Target, a bacterial DNA-binding transcriptional regulator of the MarR family: MKFAECENHKDSTGLLFWQTYMLWHREVKQALQPYDLTHTQFVILAVVEELSEQGERITQKKISDFSMIDAMTVSSTVRLLEKKGLVRRSPHEADMRANSILNTEEGRNRLKQAMGDVEGVDRSFFFEHDEENARLRTMLSRLLCRSC

Starting design, a 94-residue minibinder: SPSAADIFFRFSSADPAERRRLVRQARRENRRLRRRRRRLSRKFARALARAKRSGGKGSRELRRAARELERFIDRNFMALFMWFRLLRAARRSQ

Predicted starting complex, target first:
Amino acid sequence: MKFAECENHKDSTGLLFWQTYMLWHREVKQALQPYDLTHTQFVILAVVEELSEQGERITQKKISDFSMIDAMTVSSTVRLLEKKGLVRRSPHEADMRANSILNTEEGRNRLKQAMGDVEGVDRSFFFEHDEENARLRTMLSRLLCRSC
Amino acid sequence: SPSAADIFFRFSSADPAERRRLVRQARRENRRLRRRRRRLSRKFARALARAKRSGGKGSRELRRAARELERFIDRNFMALFMWFRLLRAARRSQ
Repeated sequence: MKFAECENHKDSTGLLFWQTYMLWHREVKQALQPYDLTHTQFVILAVVEELSEQGERITQKKISDFSMIDAMTVSSTVRLLEKKGLVRRSPHEADMRANSILNTEEGRNRLKQAMGDVEGVDRSFFFEHDEENARLRTMLSRLLCRSC
Repeated sequence: SPSAADIFFRFSSADPAERRRLVRQARRENRRLRRRRRRLSRKFARALARAKRSGGKGSRELRRAARELERFIDRNFMALFMWFRLLRAARRSQ
């Protein structure tokens, strides 16, 4: 719906998306501070956990593909998470999952706790109890399918 | 410098000459961010190696390098994504 003839270039949908992302990102960062996690680190922990449940060998390429985070950022972030003791690489020599990236027990525990707080941010930020949330989710899903 | 979002959205309504200018600008900004990420990643790697040589304890240098890289990634990964999309769209329109 158009409001007051908002048809000039500053009413760009993409700019609105960027600004909305930046606000949401700020809220998530604040929720993650008690856990010593950046937003990107949280996402990668979550992606590693999800891929682990699928039973696949988890490479940095698979993390990059699933998360849509570029390979160099994934590589750097995995190294940071290793330093924090939140991820590890699988034992190498006899393991079918050689070179697989796994969350440690501490990584899984921290992810579980942080997830609760991030879900709280998402519920508040995206108006979960509002019918508009369902419309937003539908639109985002359609946009993701176009990227296939 | 103009944001990745601003450049991306001007691209969609721009004439061919302006699109070419915006593509060149996006390439410059994307290269700048990638070079900085590489420098910060190397700084972190060097600091990690030095800390391991001193018995594996975290050093002030390592903590600072890790924090710098963390902050850069958090601030800039969306900008890198947006510039990637603009450059990919420009290639398809040729």

The site was largely helical. Binder helix 1 lay against target Gly14, Leu15 and Trp18, helix 2 ran from Asp70 to Lys83, and helix 3 reached Trp18, Tyr21, Thr38, Thr40, Gln41, Leu80, Lys83 and Lys84. All structures and binding changes were computed, not measured. Each design was compared with its parent, the best design up to that point, and all substitutions were in the binder.

## Design 1: Phe8→Leu

Phe8, in helix 1, had no steady target contact. Against the parent, Phe8→Leu tied in predicted binding and was not kept. Leucine also made no lasting contact, which probably explains the tie.

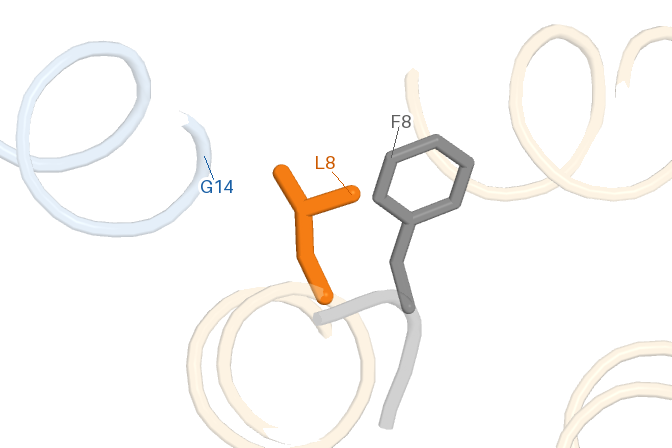
Phe8→Leu near target Gly14, with the old side chain gray, the new one orange and target residues blue. Throughout, dashed lines are the polar contacts of just the one model drawn; the text counts only contacts that most of the models share.

## Design 2: Phe9→Tyr

Phe9 packed against target Gly14 and Leu15. With tyrosine installed, predicted binding was about equivalent, and the parent stood. Tyr9 retained Leu15 and traded Gly14 for target Ser12, with no evident benefit from its hydroxyl.

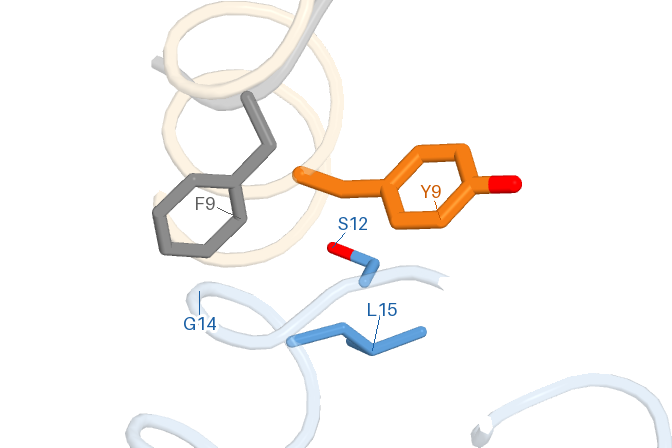
Phe9→Tyr with target Ser12, Gly14 and Leu15.

## Design 3: Ser3→Pro and Arg85→Asn

Ser3, in helix 1, had no steady contact, while Arg85, in helix 3, grazed target Ser147. The pair greatly helped predicted binding and was carried forward.

Asn85 packed against target Met68 and hydrogen-bonded to its backbone, a role suited to a short amide beside a loop. Binder Phe84 gained packing on Met68 and Ile69, and binder Pro2 on Trp18. Pro3 made no steady contact but may have shaped the helix start. Neither substitution was tested alone, so the credit could not be divided.

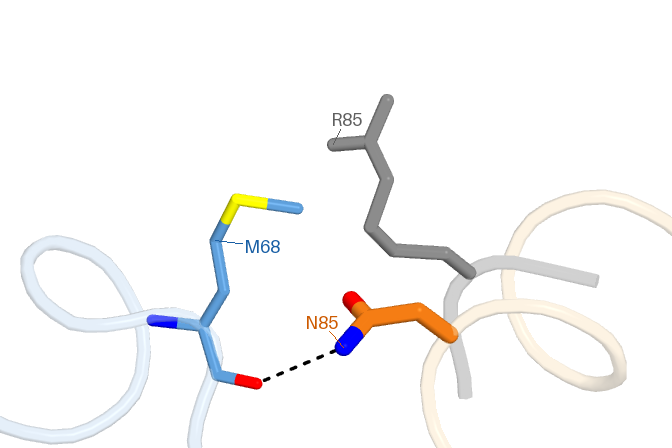
Arg85→Asn with target Met68, the old binder superimposed on the new pose.

## Design 4: Arg34→Gln

Arg34, in helix 2, had no stable target partner. The glutamine variant was predicted to associate more readily and became the parent.

Gln34 hydrogen-bonded to target Asp70. Binder Arg37 gave up its salt bridge to Asp70 and hydrogen bond to Thr73, bonding instead to Ser76, which binder Leu69 now also touched. The gain may have reflected this rearrangement as well as the new amide contact.

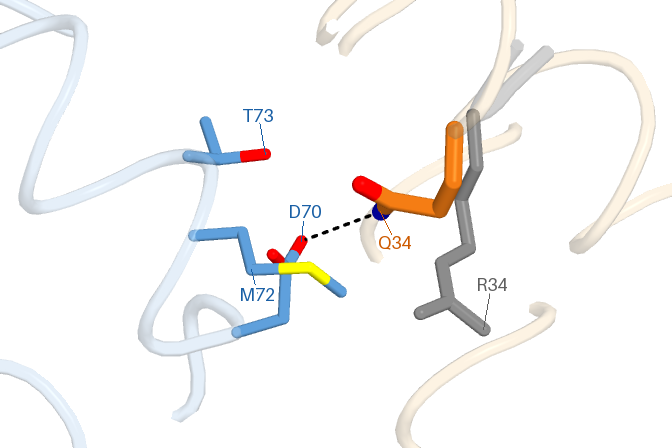
Arg34→Gln with target Asp70, Met72 and Thr73.

## Design 5: Ala89→Gln

Ala89, late in helix 3, lacked steady target contacts. The substitution left the modelled interaction essentially undisturbed and was dropped. The longer glutamine found no partner either.

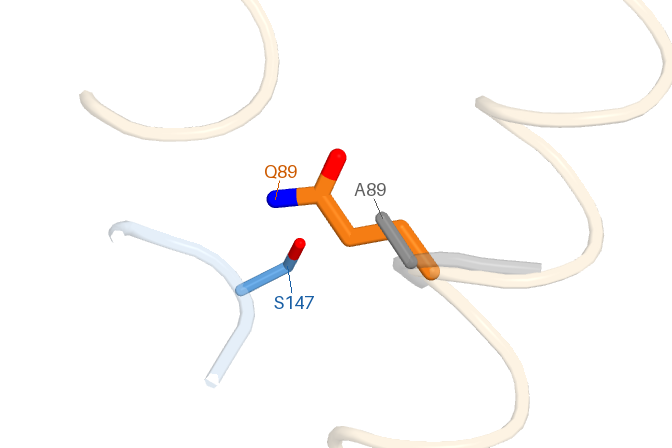
Ala89→Gln near target Ser147.

## Design 6: Ala45→Glu

Ala45, in helix 2, only brushed target Arg79. Neither variant nor parent had a clear predicted advantage, so alanine stayed. Glu45 formed a salt bridge with Arg79, but the cost of shedding water may have offset the attraction.

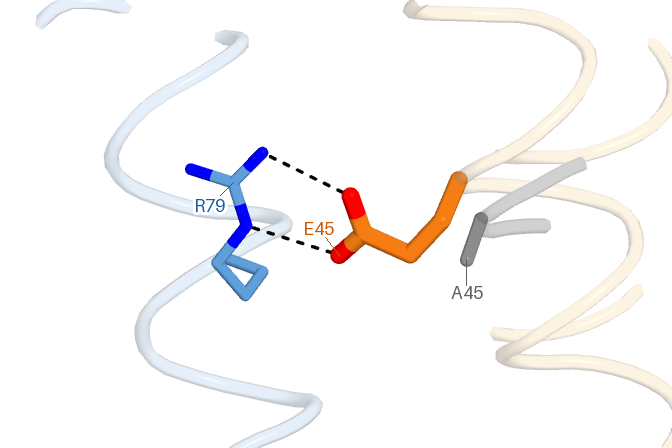
Ala45→Glu with target Arg79.

## Design 7: Asp74→Tyr and Phe84→Lys

In helix 3, Asp74 packed against target Lys29 and Thr38 and formed a salt bridge with Lys29. Phe84 covered target Met68, Ile69 and Asp70. With both substitutions, the binder was predicted to be far inferior, and it was discarded.

No reliable bound arrangement emerged. Removing a charge pair and placing lysine against a partly nonpolar loop were both plausible causes, but this design could not separate them.

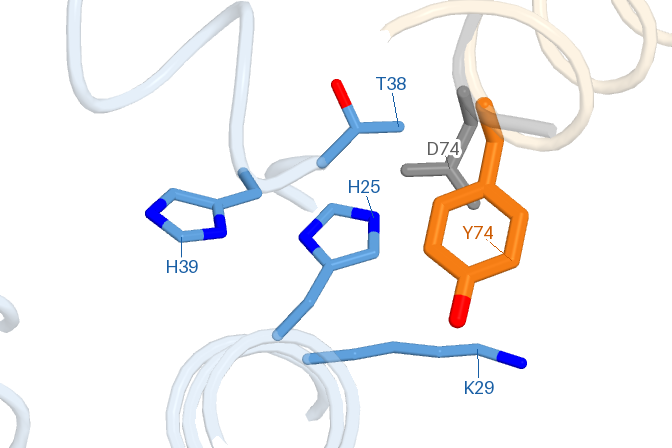
Asp74→Tyr with target His25, Lys29, Thr38 and His39.

## Design 8: Phe8→His and Arg88→Tyr

Phe8 had no steady contact, and Arg88, in helix 3, lightly touched target Met68. Together the substitutions severely hurt predicted binding and were rejected.

Neither new side chain engaged the target consistently. Binder Phe9 and Met82 gained packing on Trp18 and Ser41 bonded to Arg79, while Asp74 lost its packing on Lys29. These shifts did not explain so large a decline.

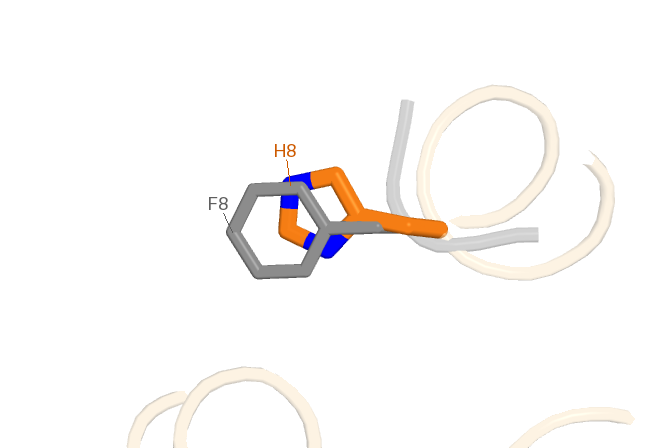
Phe8→His, with the old binder superimposed on the new pose and no target residue close enough to draw.

## Design 9: Asp6→Met

Asp6, in helix 1, skimmed target Ser12 and Gly14. The variant was expected to associate about as readily as the parent, which was retained. Met6 only grazed Gly14, apparently finding little surface to bury.

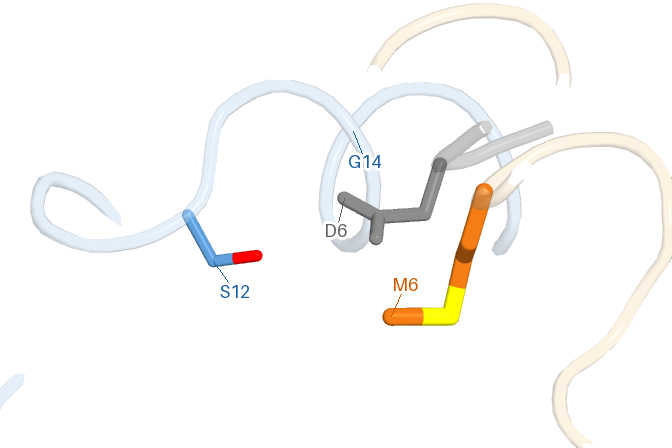
Asp6→Met with target Ser12 and Gly14.

## Design 10: Leu62→Glu

Leu62, in helix 3, rested against target Lys83. The predicted interaction was largely unaffected, and leucine remained. Glu62 preserved the packing and added a salt bridge to Lys83, while binder Ser41 switched its hydrogen bond from Ser76 to Arg79. As at position 45, a new charge pair brought no clear return.

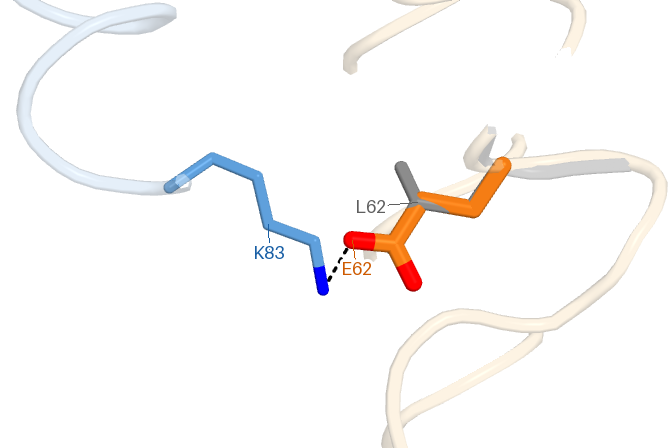
Leu62→Glu with target Lys83.

## Design 11: Phe84→Tyr

Phe84 lay across target Met68, Ile69 and Asp70. Tyrosine drew level with the parent in predicted binding and was not adopted. It kept all three contacts, suggesting that the shared aromatic ring did the work.

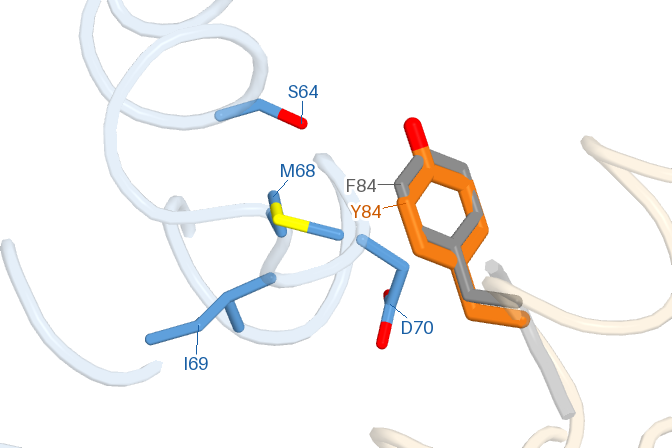
Phe84→Tyr with target Ser64, Met68, Ile69 and Asp70.

## Design 12: Arg37→Leu

Arg37, in helix 2, packed against target Met72 and hydrogen-bonded to Ser76. With leucine in place, the binder was predicted to be superior and became the parent.

Leu37 packed against Met72 and Thr73, where a compact nonpolar side chain plausibly suited the methionine and the threonine methyl group. Binder Arg38 also reached Met72. Binder Glu70 gained packing on Leu80 and no longer sat close to the like-charged target Asp36, while binder Asp74 exchanged Thr38 packing for a hydrogen bond to His25.

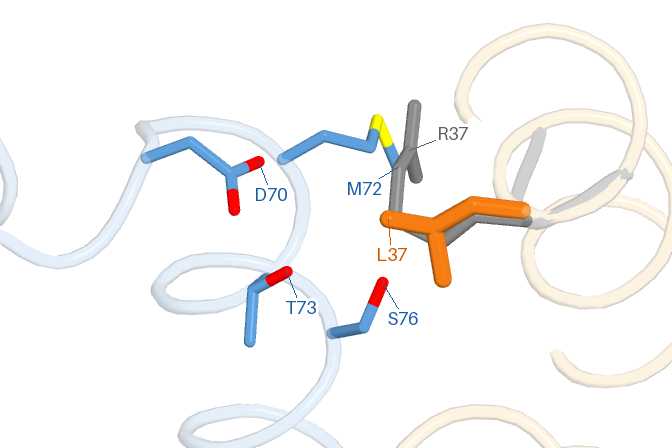
Arg37→Leu with target Asp70, Met72, Thr73 and Ser76.

## Design 13: Met78→Trp

Met78, in helix 3, nestled against target Phe17, Trp18 and Tyr21. The substitution hurt predicted binding and was not kept.

Trp78 retained Trp18 and Tyr21 but lost Phe17. Binder Ser12 lost a hydrogen bond to Arg146, and Asp74 lost its His25 bond and Lys29 packing. The rigid indole probably fitted this aromatic cluster less well than flexible methionine, disturbing other contacts.

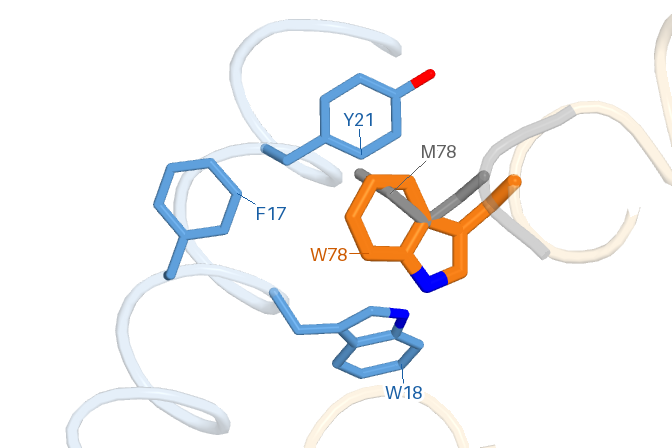
Met78→Trp with target Phe17, Trp18 and Tyr21.

## Design 14: Glu70→Leu

Glu70, in helix 3, packed against target Thr38 and Leu80, hydrogen-bonded to Gln41 and formed a salt bridge with Lys84. The leucine variant was predicted to associate less readily, so the parent stood.

Leu70 retained only Thr38, and binder Asp74 lost its packing on Lys29. The likely cause was removal of a carboxylate that served two polar partners at once.

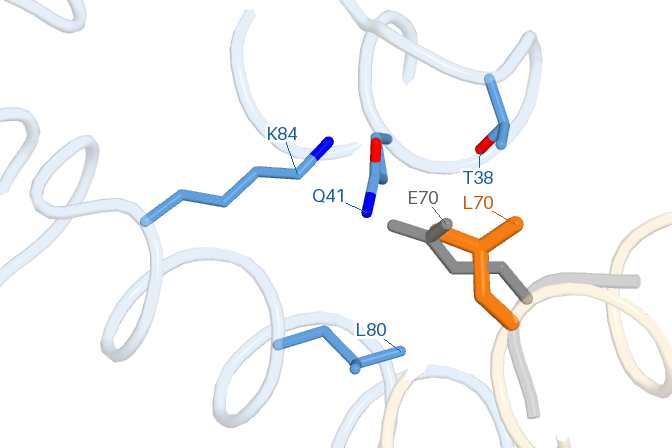
Glu70→Leu with target Thr38, Gln41, Leu80 and Lys84.

## Design 15: Phe84→Gln

The Phe84 ring still spanned target Met68, Ile69 and Asp70. The substitution greatly undermined the modelled interaction and was rejected.

Gln84 touched only Asp70, and binder Ser12 lost its bond to Arg146. With tyrosine tolerated and the lysine-containing design strongly disfavored, the results pointed to a need for a large hydrophobic face over Met68 and Ile69.

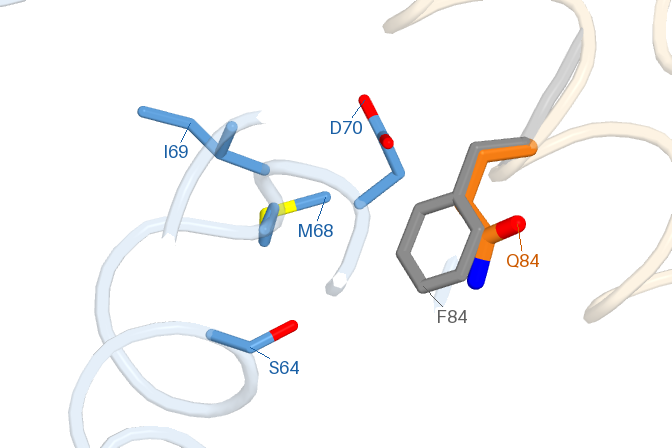
Phe84→Gln with target Ser64, Met68, Ile69 and Asp70.

## Final design and target preferences

Design 12 was the best overall, carrying Ser3→Pro, Arg34→Gln, Arg37→Leu and Arg85→Asn. Its interface was modelled with confidence, and its predicted binding far exceeded that of the starting design.

Final sequence: SPPAADIFFRFSSADPAERRRLVRQARRENRRLQRRLRRLSRKFARALARAKRSGGKGSRELRRAARELERFIDRNFMALFMWFNLLRAARRSQ

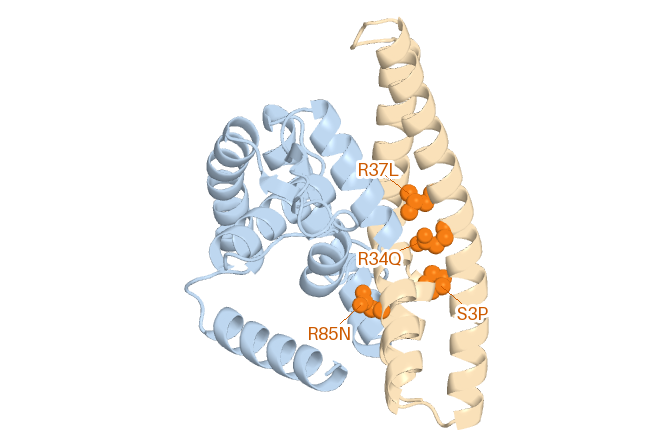
The final complex, with the target pale blue, the binder pale orange and side chains differing from the start as orange spheres.

The predictions favored an aromatic ring at binder position 84 over target Met68 and Ile69, leucine at 37 against Met72 and Thr73, and methionine at 78 against Phe17, Trp18 and Tyr21. Among polar contacts, they favored glutamate at 70 for target Gln41 and Lys84, and glutamine at 34 for Asp70. Asn85 at the Met68 backbone and Asp74 beside His25 and Lys29 also belonged to the favored interface, although neither was tested alone.

The predictions disfavored a polar replacement for the ring at 84, tryptophan at 78, leucine at 70, and the combination of His8 with Tyr88. Added salt bridges to target Arg79 or Lys83, and single substitutions at positions with little or no contact (6, 8 and 89), offered no clear predicted gain.